Interviewer: The target is a DUF5666 domain-containing protein from Flavobacteriaceae: MKLLATISSFIFLFANTCNSPEGQSNQLQLTGTLEATGITSYQYGSHTLTTEDTFYALRSEKIDLSKFEGKTVSVEGEKVEGYPVDGGPDYIEVNNIKEKE

The starting nanobody, numbered sequentially along its chain, is: QVQLVESGGGVVQAGGSLRLSCAASGSGFRILQWAWYRQAPGNVRRLVAAIMVGNSRTNYEDSVRGRFTISRDNAENTVSLQMNSLKPEDTAIYYCNVRAVNKIRIRLVESWGQGTQVTVSS

Backbone model:
């Protein structure tokens, strides 16, 4: 005979909100060799970026990519919606580019 | 340039199977992607299946998914298309395609085979 008092402490931490990062862009960072698009069966992109494993079609509304032809570059950009089509590559809108030495 | 030779086409009854093969020859190139395209009479040429060499990622046309399998043989420098559960709608000329880089100048080059006929009779 003797009753032991049990302390039930239920601690709910109510996280009222989880702040998501805002303005997070869906940027891709890619490195490879840039060339003008050759004769291909797919019909998009002014240039190609060729990496060790794959290749991409490129365009840029802001940047003259022709200045980087034949060079190894680092690009930042986003996938263009509605692609790939016609069995072509992923299509990237380039918004930043720099030559790698 | 990469030269491509297809084989394995022919006539088969609906529900049957065929295996297409494509061999690449030439020097000075590194293949990045293999693909099979097809062209039925009166239609444009369309992708059937593709495989990326670097990561083995595949892509299939919806109408062939689950019936066709693209694969490559590392030792033989070949790509194959296993076509099962064939339908009359699969009747077409099948073309092998590669996209490769020239090892001297890193420029993408596309090459096509001459095509092989597949005919599926009902």

Designer: Every structure and effect described here is computed by a prediction model, not measured.

Interviewer: Does Q33W with I106Q strengthen binding?

Designer: No, predicted binding gets weaker, so neither is kept. In CDR1, tryptophan retains glutamine's packing against target F55 and also reaches G87. In CDR3, I106 rests against target T33 and T50, which glutamine only grazes. Losing that nonpolar contact may matter, but either replacement could be responsible.

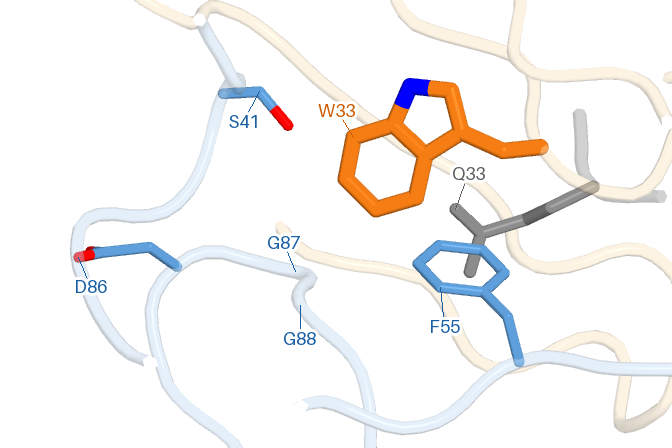
Q33W near target S41, F55 and G87, with the old side chain gray, the new one orange and target residues blue. Throughout, dashed lines are the polar contacts of just the one model drawn; the description keeps to bonds found in a majority of the models.

Interviewer: Can you tell me whether L108Y damages the interface?

Designer: Yes, binding is predicted to suffer, and leucine stays. Tyrosine keeps this CDR3 position against target F55, adding T40, T48, T50 and a backbone hydrogen bond to E35. However, binder L47, R99 and I106 each lose packing, suggesting that the larger ring unsettles other contacts.

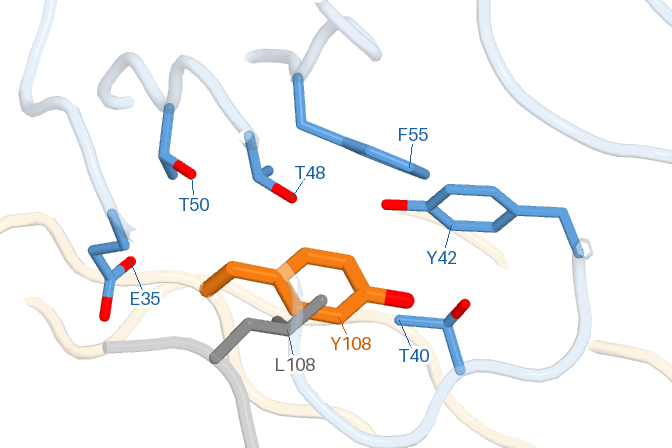
L108Y among target E35, T40, T48, T50 and F55.

Interviewer: My colleague thinks R30K with Q33R binds more poorly than the baseline. Is that true?

Designer: No, it is predicted to bind more strongly and becomes the baseline. In CDR1, K30 trades a hydrogen bond to target E52's backbone for a salt bridge with D53. Binder R33 still lies against target F55 and adds a hydrogen bond to G87's backbone. The pose shifts: binder R57 and N59 engage target P84 and G87, while binder Y37, L47 and R99 lose contacts. Added positive charge plausibly suits this acidic surface, though neither replacement is isolated.

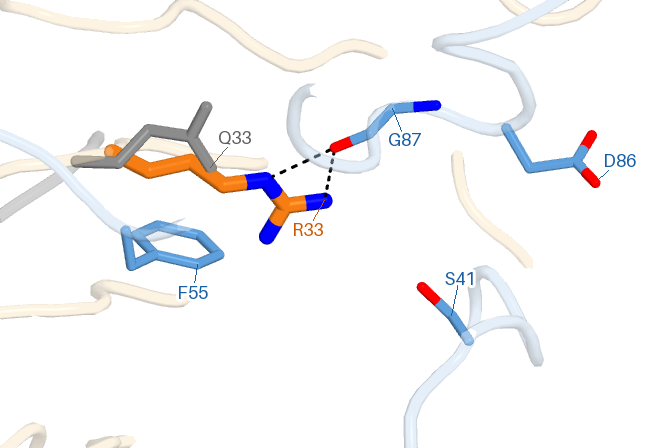
Q33R beside target S41, F55, D86 and G87.

Interviewer: Briefly: R105D and binding?

Designer: It improves predicted binding and is carried forward. Both side chains at this CDR3 position merely brush target T33, so direct contacts don't explain the gain. Binder L108 gains a backbone hydrogen bond to target E35, perhaps because the loop settles differently.

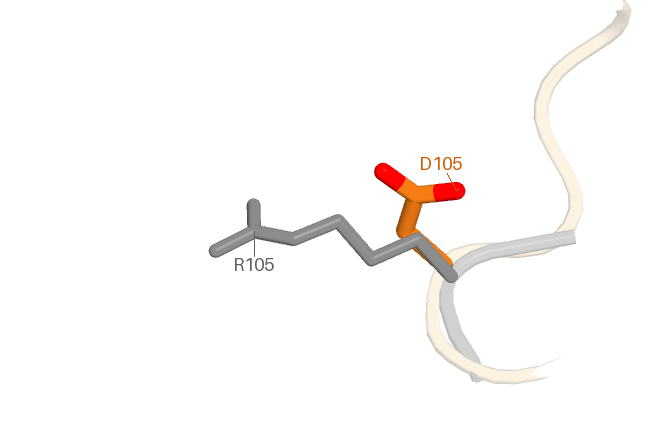
R105D, with no target residue close enough to draw.

Interviewer: Does I106Y with R107N improve recognition of the target?

Designer: No, predicted recognition worsens sharply, with no reliable placement of the binder. In the baseline, which stays, I106 makes a backbone hydrogen bond to target T33 and touches T51 and E52. Binder R107 forms a salt bridge with target E35 and hydrogen-bonds to G70's backbone. Extra bulk or lost charge could dislodge this stretch.

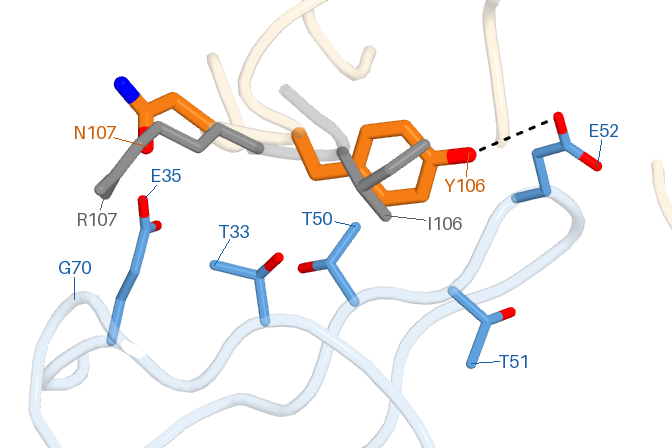
I106Y and R107N near target T33, E35, T51, E52 and G70.

Interviewer: Does combining R57F, N59R, R99I and I106L strengthen binding?

Designer: No, modelled binding gets much weaker, and all are dropped. In CDR2, F57 loses arginine's salt bridge to target D90, and R59 hydrogen-bonds to the target backbone at P84 instead of G87. In CDR3, I99 touches target Y42 and F55 but loses the hydrogen bond to Y42, while L106 only skims the target. Lost polar pairings may contribute.

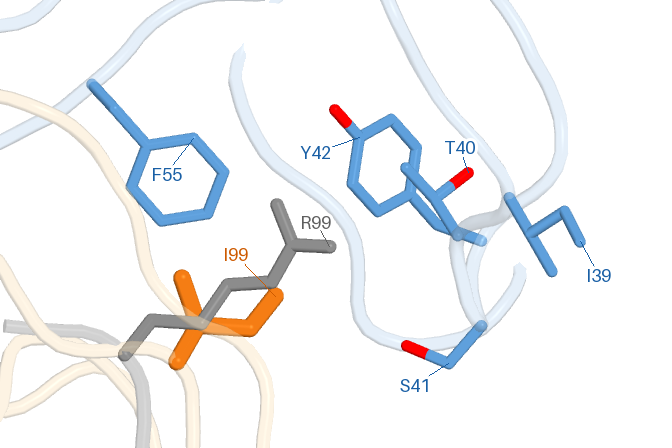
R99I beside target S41, Y42 and F55.

Interviewer: Would K30Y, M52V, R57W and I106S together damage the interface?

Designer: Yes, binding is expected to suffer badly, so the baseline stands. No dependable pose emerges. The variant removes the charges paired with target D53 and D90 and shortens side chains lying against target F55, T51 and E52. Any of these could matter.

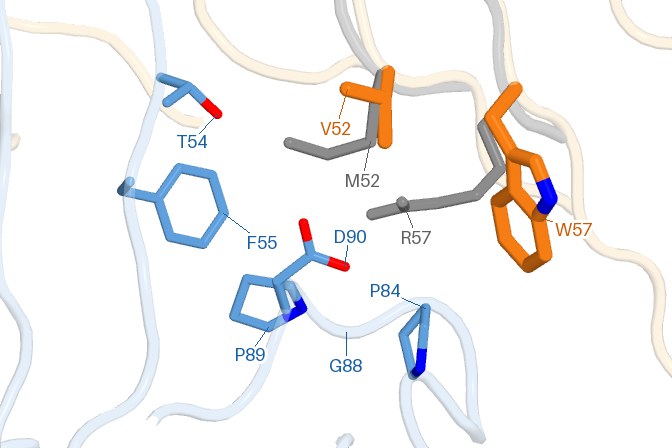
R57W and M52V, overlaid on the baseline pose, near target F55, P84 and D90.

Interviewer: Is my colleague right that G54K binds more poorly than the baseline?

Designer: Yes, the prediction agrees, and the variant is set aside. Glycine at this CDR2 position has no steady contact, whereas lysine lies against target D53 and T54 and forms a salt bridge with D53. But binder K30 loses its own bridge to that aspartate, and binder V101 and R107 lose packing. The new bridge appears to be an exchange.

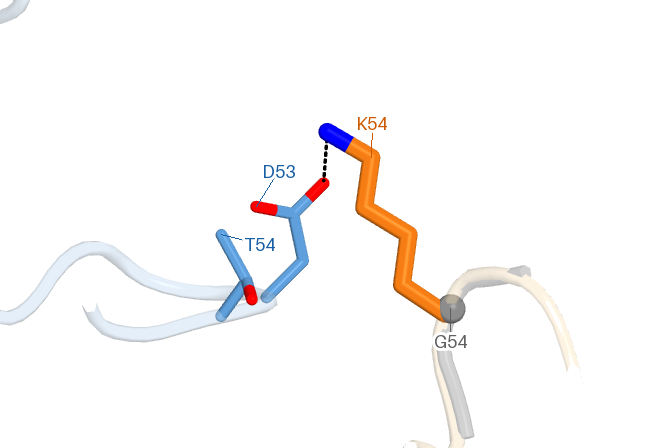
G54K beside target D53 and T54.

Interviewer: Briefly: I31V and binding?

Designer: Essentially no predicted effect, so the baseline is unchanged. Neither side chain at this CDR1 position steadily touches the target, which may explain the tolerance, although binder R107 loses its packing against target T33.

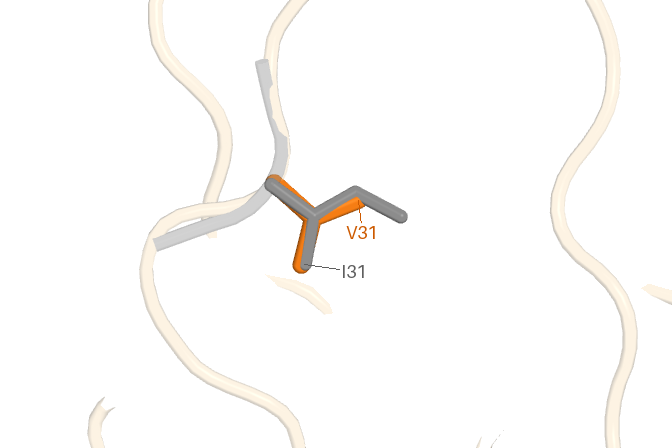
I31V, with no target residue near enough to show.

Interviewer: Does L32F confer better recognition?

Designer: No, computed recognition is far worse, and leucine stays. In CDR1, L32 nestles against target D53, T54 and F55. With phenylalanine, the binder cannot be placed confidently, suggesting that this spot accommodates leucine but not a larger, rigid ring.

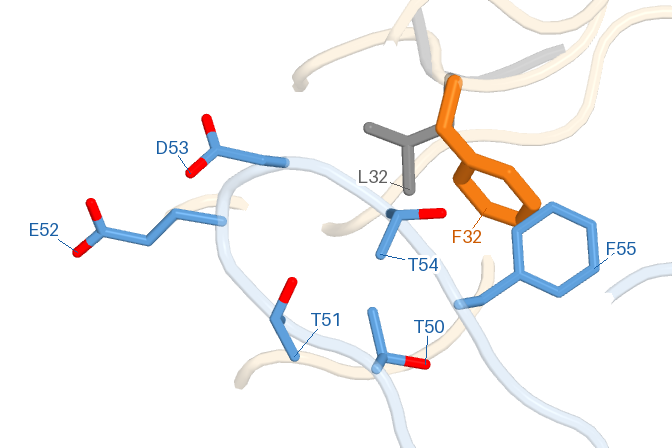
L32F, overlaid on the baseline pose, near target D53, T54 and F55.

Interviewer: Does R107Q with L108Y strengthen binding?

Designer: No, predicted binding is much weaker, with no trustworthy pose, and neither is kept. Glutamine removes the charge paired with target E35. Tyrosine, already unfavorable alone in the starting design, may crowd the place where leucine meets target T50 and F55.

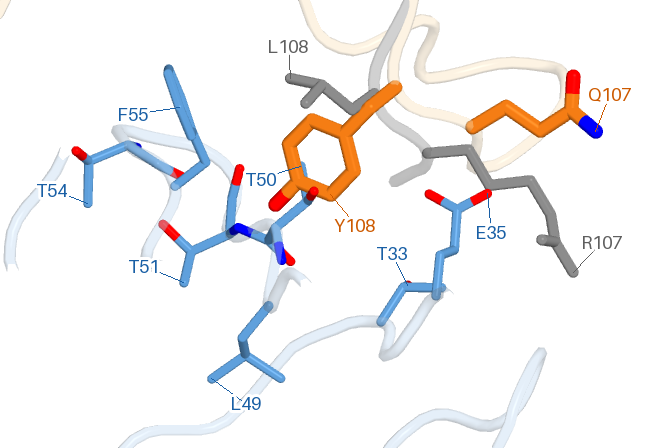
L108Y and R107Q, overlaid on the baseline pose, near target E35, T50 and F55.

Interviewer: Can you say whether R33Q, N59I, D105N and L108D together damage the interface?

Designer: Yes, modelled binding suffers greatly, and the baseline stands. Binder Q33 and I59 reach target S41, but both positions lose hydrogen bonds to G87's backbone. Binder N105 remains peripheral. Binder D108 gives up leucine's packing against target F55 and the backbone bond to E35. A carboxylate probably suits that nonpolar patch poorly, though its share is uncertain.

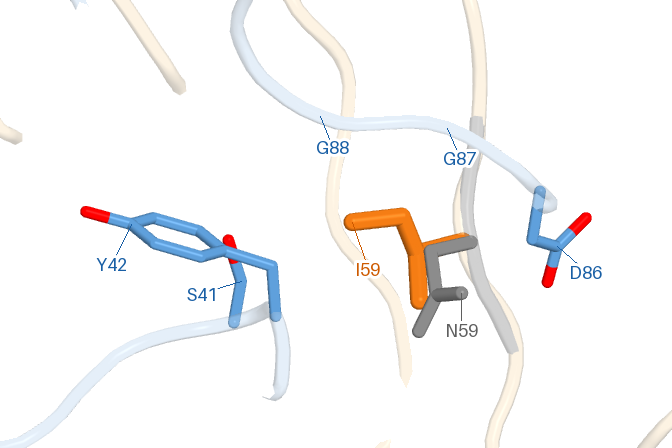
N59I near target S41 and G87, with the old binder overlaid on the new pose.

Interviewer: My colleague expects poorer binding from L32F, N59R, I106Y and L108F together. Do you agree?

Designer: Yes, it is predicted to be far poorer, so none is kept. No reliable arrangement emerges. Rings replace aliphatic side chains lying along target T50 to F55, and the asparagine bonded to target G87 is gone. Crowding is plausible, and L32F was very damaging alone.

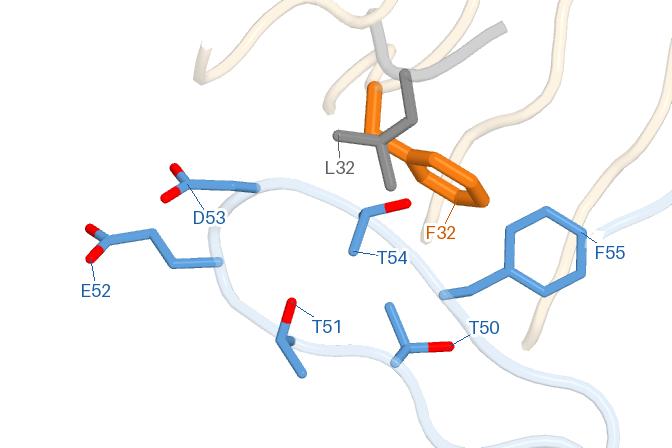
L32F beside target T50 through F55.

Interviewer: Briefly: I31V, G54K, R99Q and N102R together, and binding?

Designer: They improve it in the prediction, and all enter the baseline. Binder Q99 stays against target F55 and hydrogen-bonds to S41 instead of Y42. Binder R33 gains hydrogen bonds to target S41 and D86's backbone, and binder Y37 gains one to S41's backbone. Binder K54 again takes over target D53 from K30, binder R57 and N59 lose some contact, and positions 31 and 102 still make no steady contact. Glutamine may let a polar network form around target S41, but no variant isolates it. Alone, G54K was unfavorable and I31V neutral, so single results need not forecast a combination.

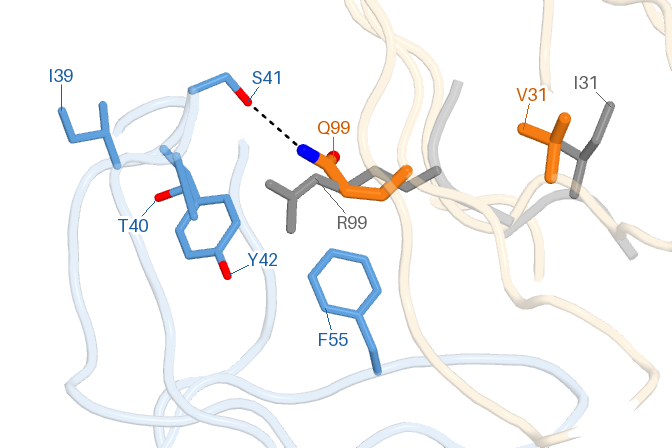
R99Q and I31V, with target S41, Y42 and F55.

Interviewer: Does R33Q with Q99P improve recognition?

Designer: No, predicted recognition worsens, and both are dropped. Binder Q33 keeps the hydrogen bond to target G87's backbone but loses S41, D86 and F55. Proline still touches target F55 but cannot replace glutamine's hydrogen bond to S41. This fits a role for that polar network.

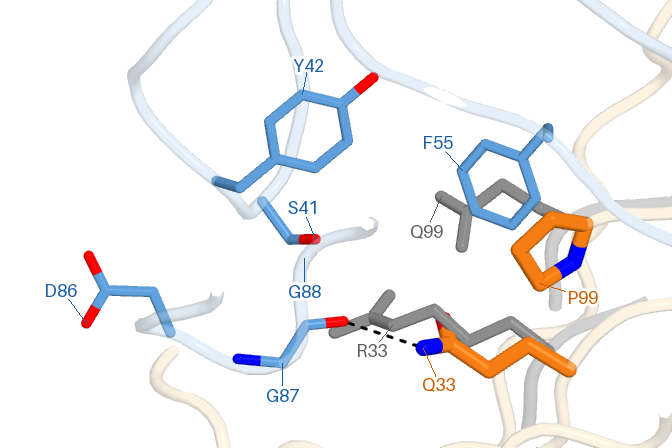
R33Q and Q99P near target S41, F55, D86 and G87.

Interviewer: Does R57N strengthen binding?

Designer: No, computed binding gets weaker, so arginine stays. It forms a salt bridge with target D90 and hydrogen-bonds to G88's backbone, whereas the shorter, neutral asparagine only grazes P84. Binder Y37, N97 and Q99 also lose hydrogen bonds to target S41, suggesting that R57 steadies the wider interface.

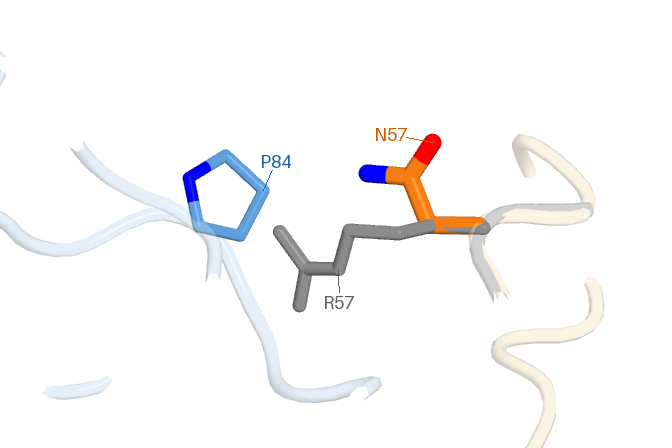
R57N near target P84, with the old binder overlaid on the new pose.

Interviewer: Which design is best overall?

Designer: The one carrying R30K, I31V, Q33R, G54K, R99Q, N102R and R105D. Its predicted binding is far better than the starting design's, and its interface is confidently modelled. The sequence is: QVQLVESGGGVVQAGGSLRLSCAASGSGFKVLRWAWYRQAPGNVRRLVAAIMVKNSRTNYEDSVRGRFTISRDNAENTVSLQMNSLKPEDTAIYYCNVQAVRKIDIRLVESWGQGTQVTVSS

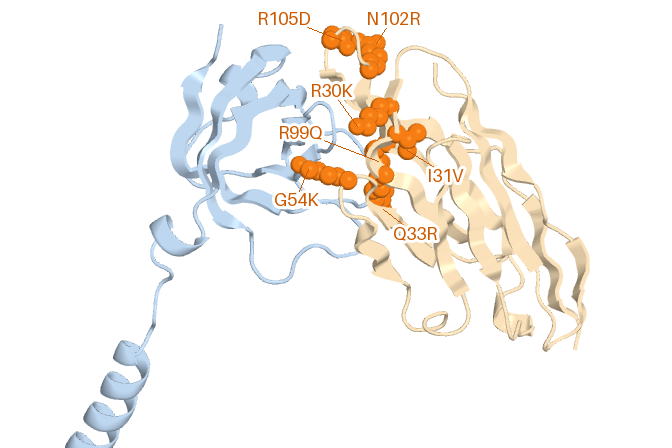
The final complex, with the target pale blue, the binder pale orange and side chains that differ from the start as orange spheres.

Interviewer: What does this target want from a binder?

Designer: The predictions favor nonpolar, nonaromatic side chains around target F55 and T50, supplied by binder L32, M52, V101, I106 and L108. The backbones of the last two also hydrogen-bond to target T33 and E35.

Around target S41, they favor hydrogen-bonding partners: binder R33, Y37, N97, Q99 and E110, with the long R33 also reaching the target backbone at D86 and G87. Positive side chains meet the acidic residues, with binder K54, R57 and R107 paired to target D53, D90 and E35 respectively.

They argue against phenylalanine at binder position 32, tyrosine at 108 and a short, neutral residue at 57. Less certainly, because the evidence comes from combinations, they discourage replacing binder R33, I106 or R107, making 99 nonpolar, or making 108 acidic. A new contact should always be weighed against those it displaces.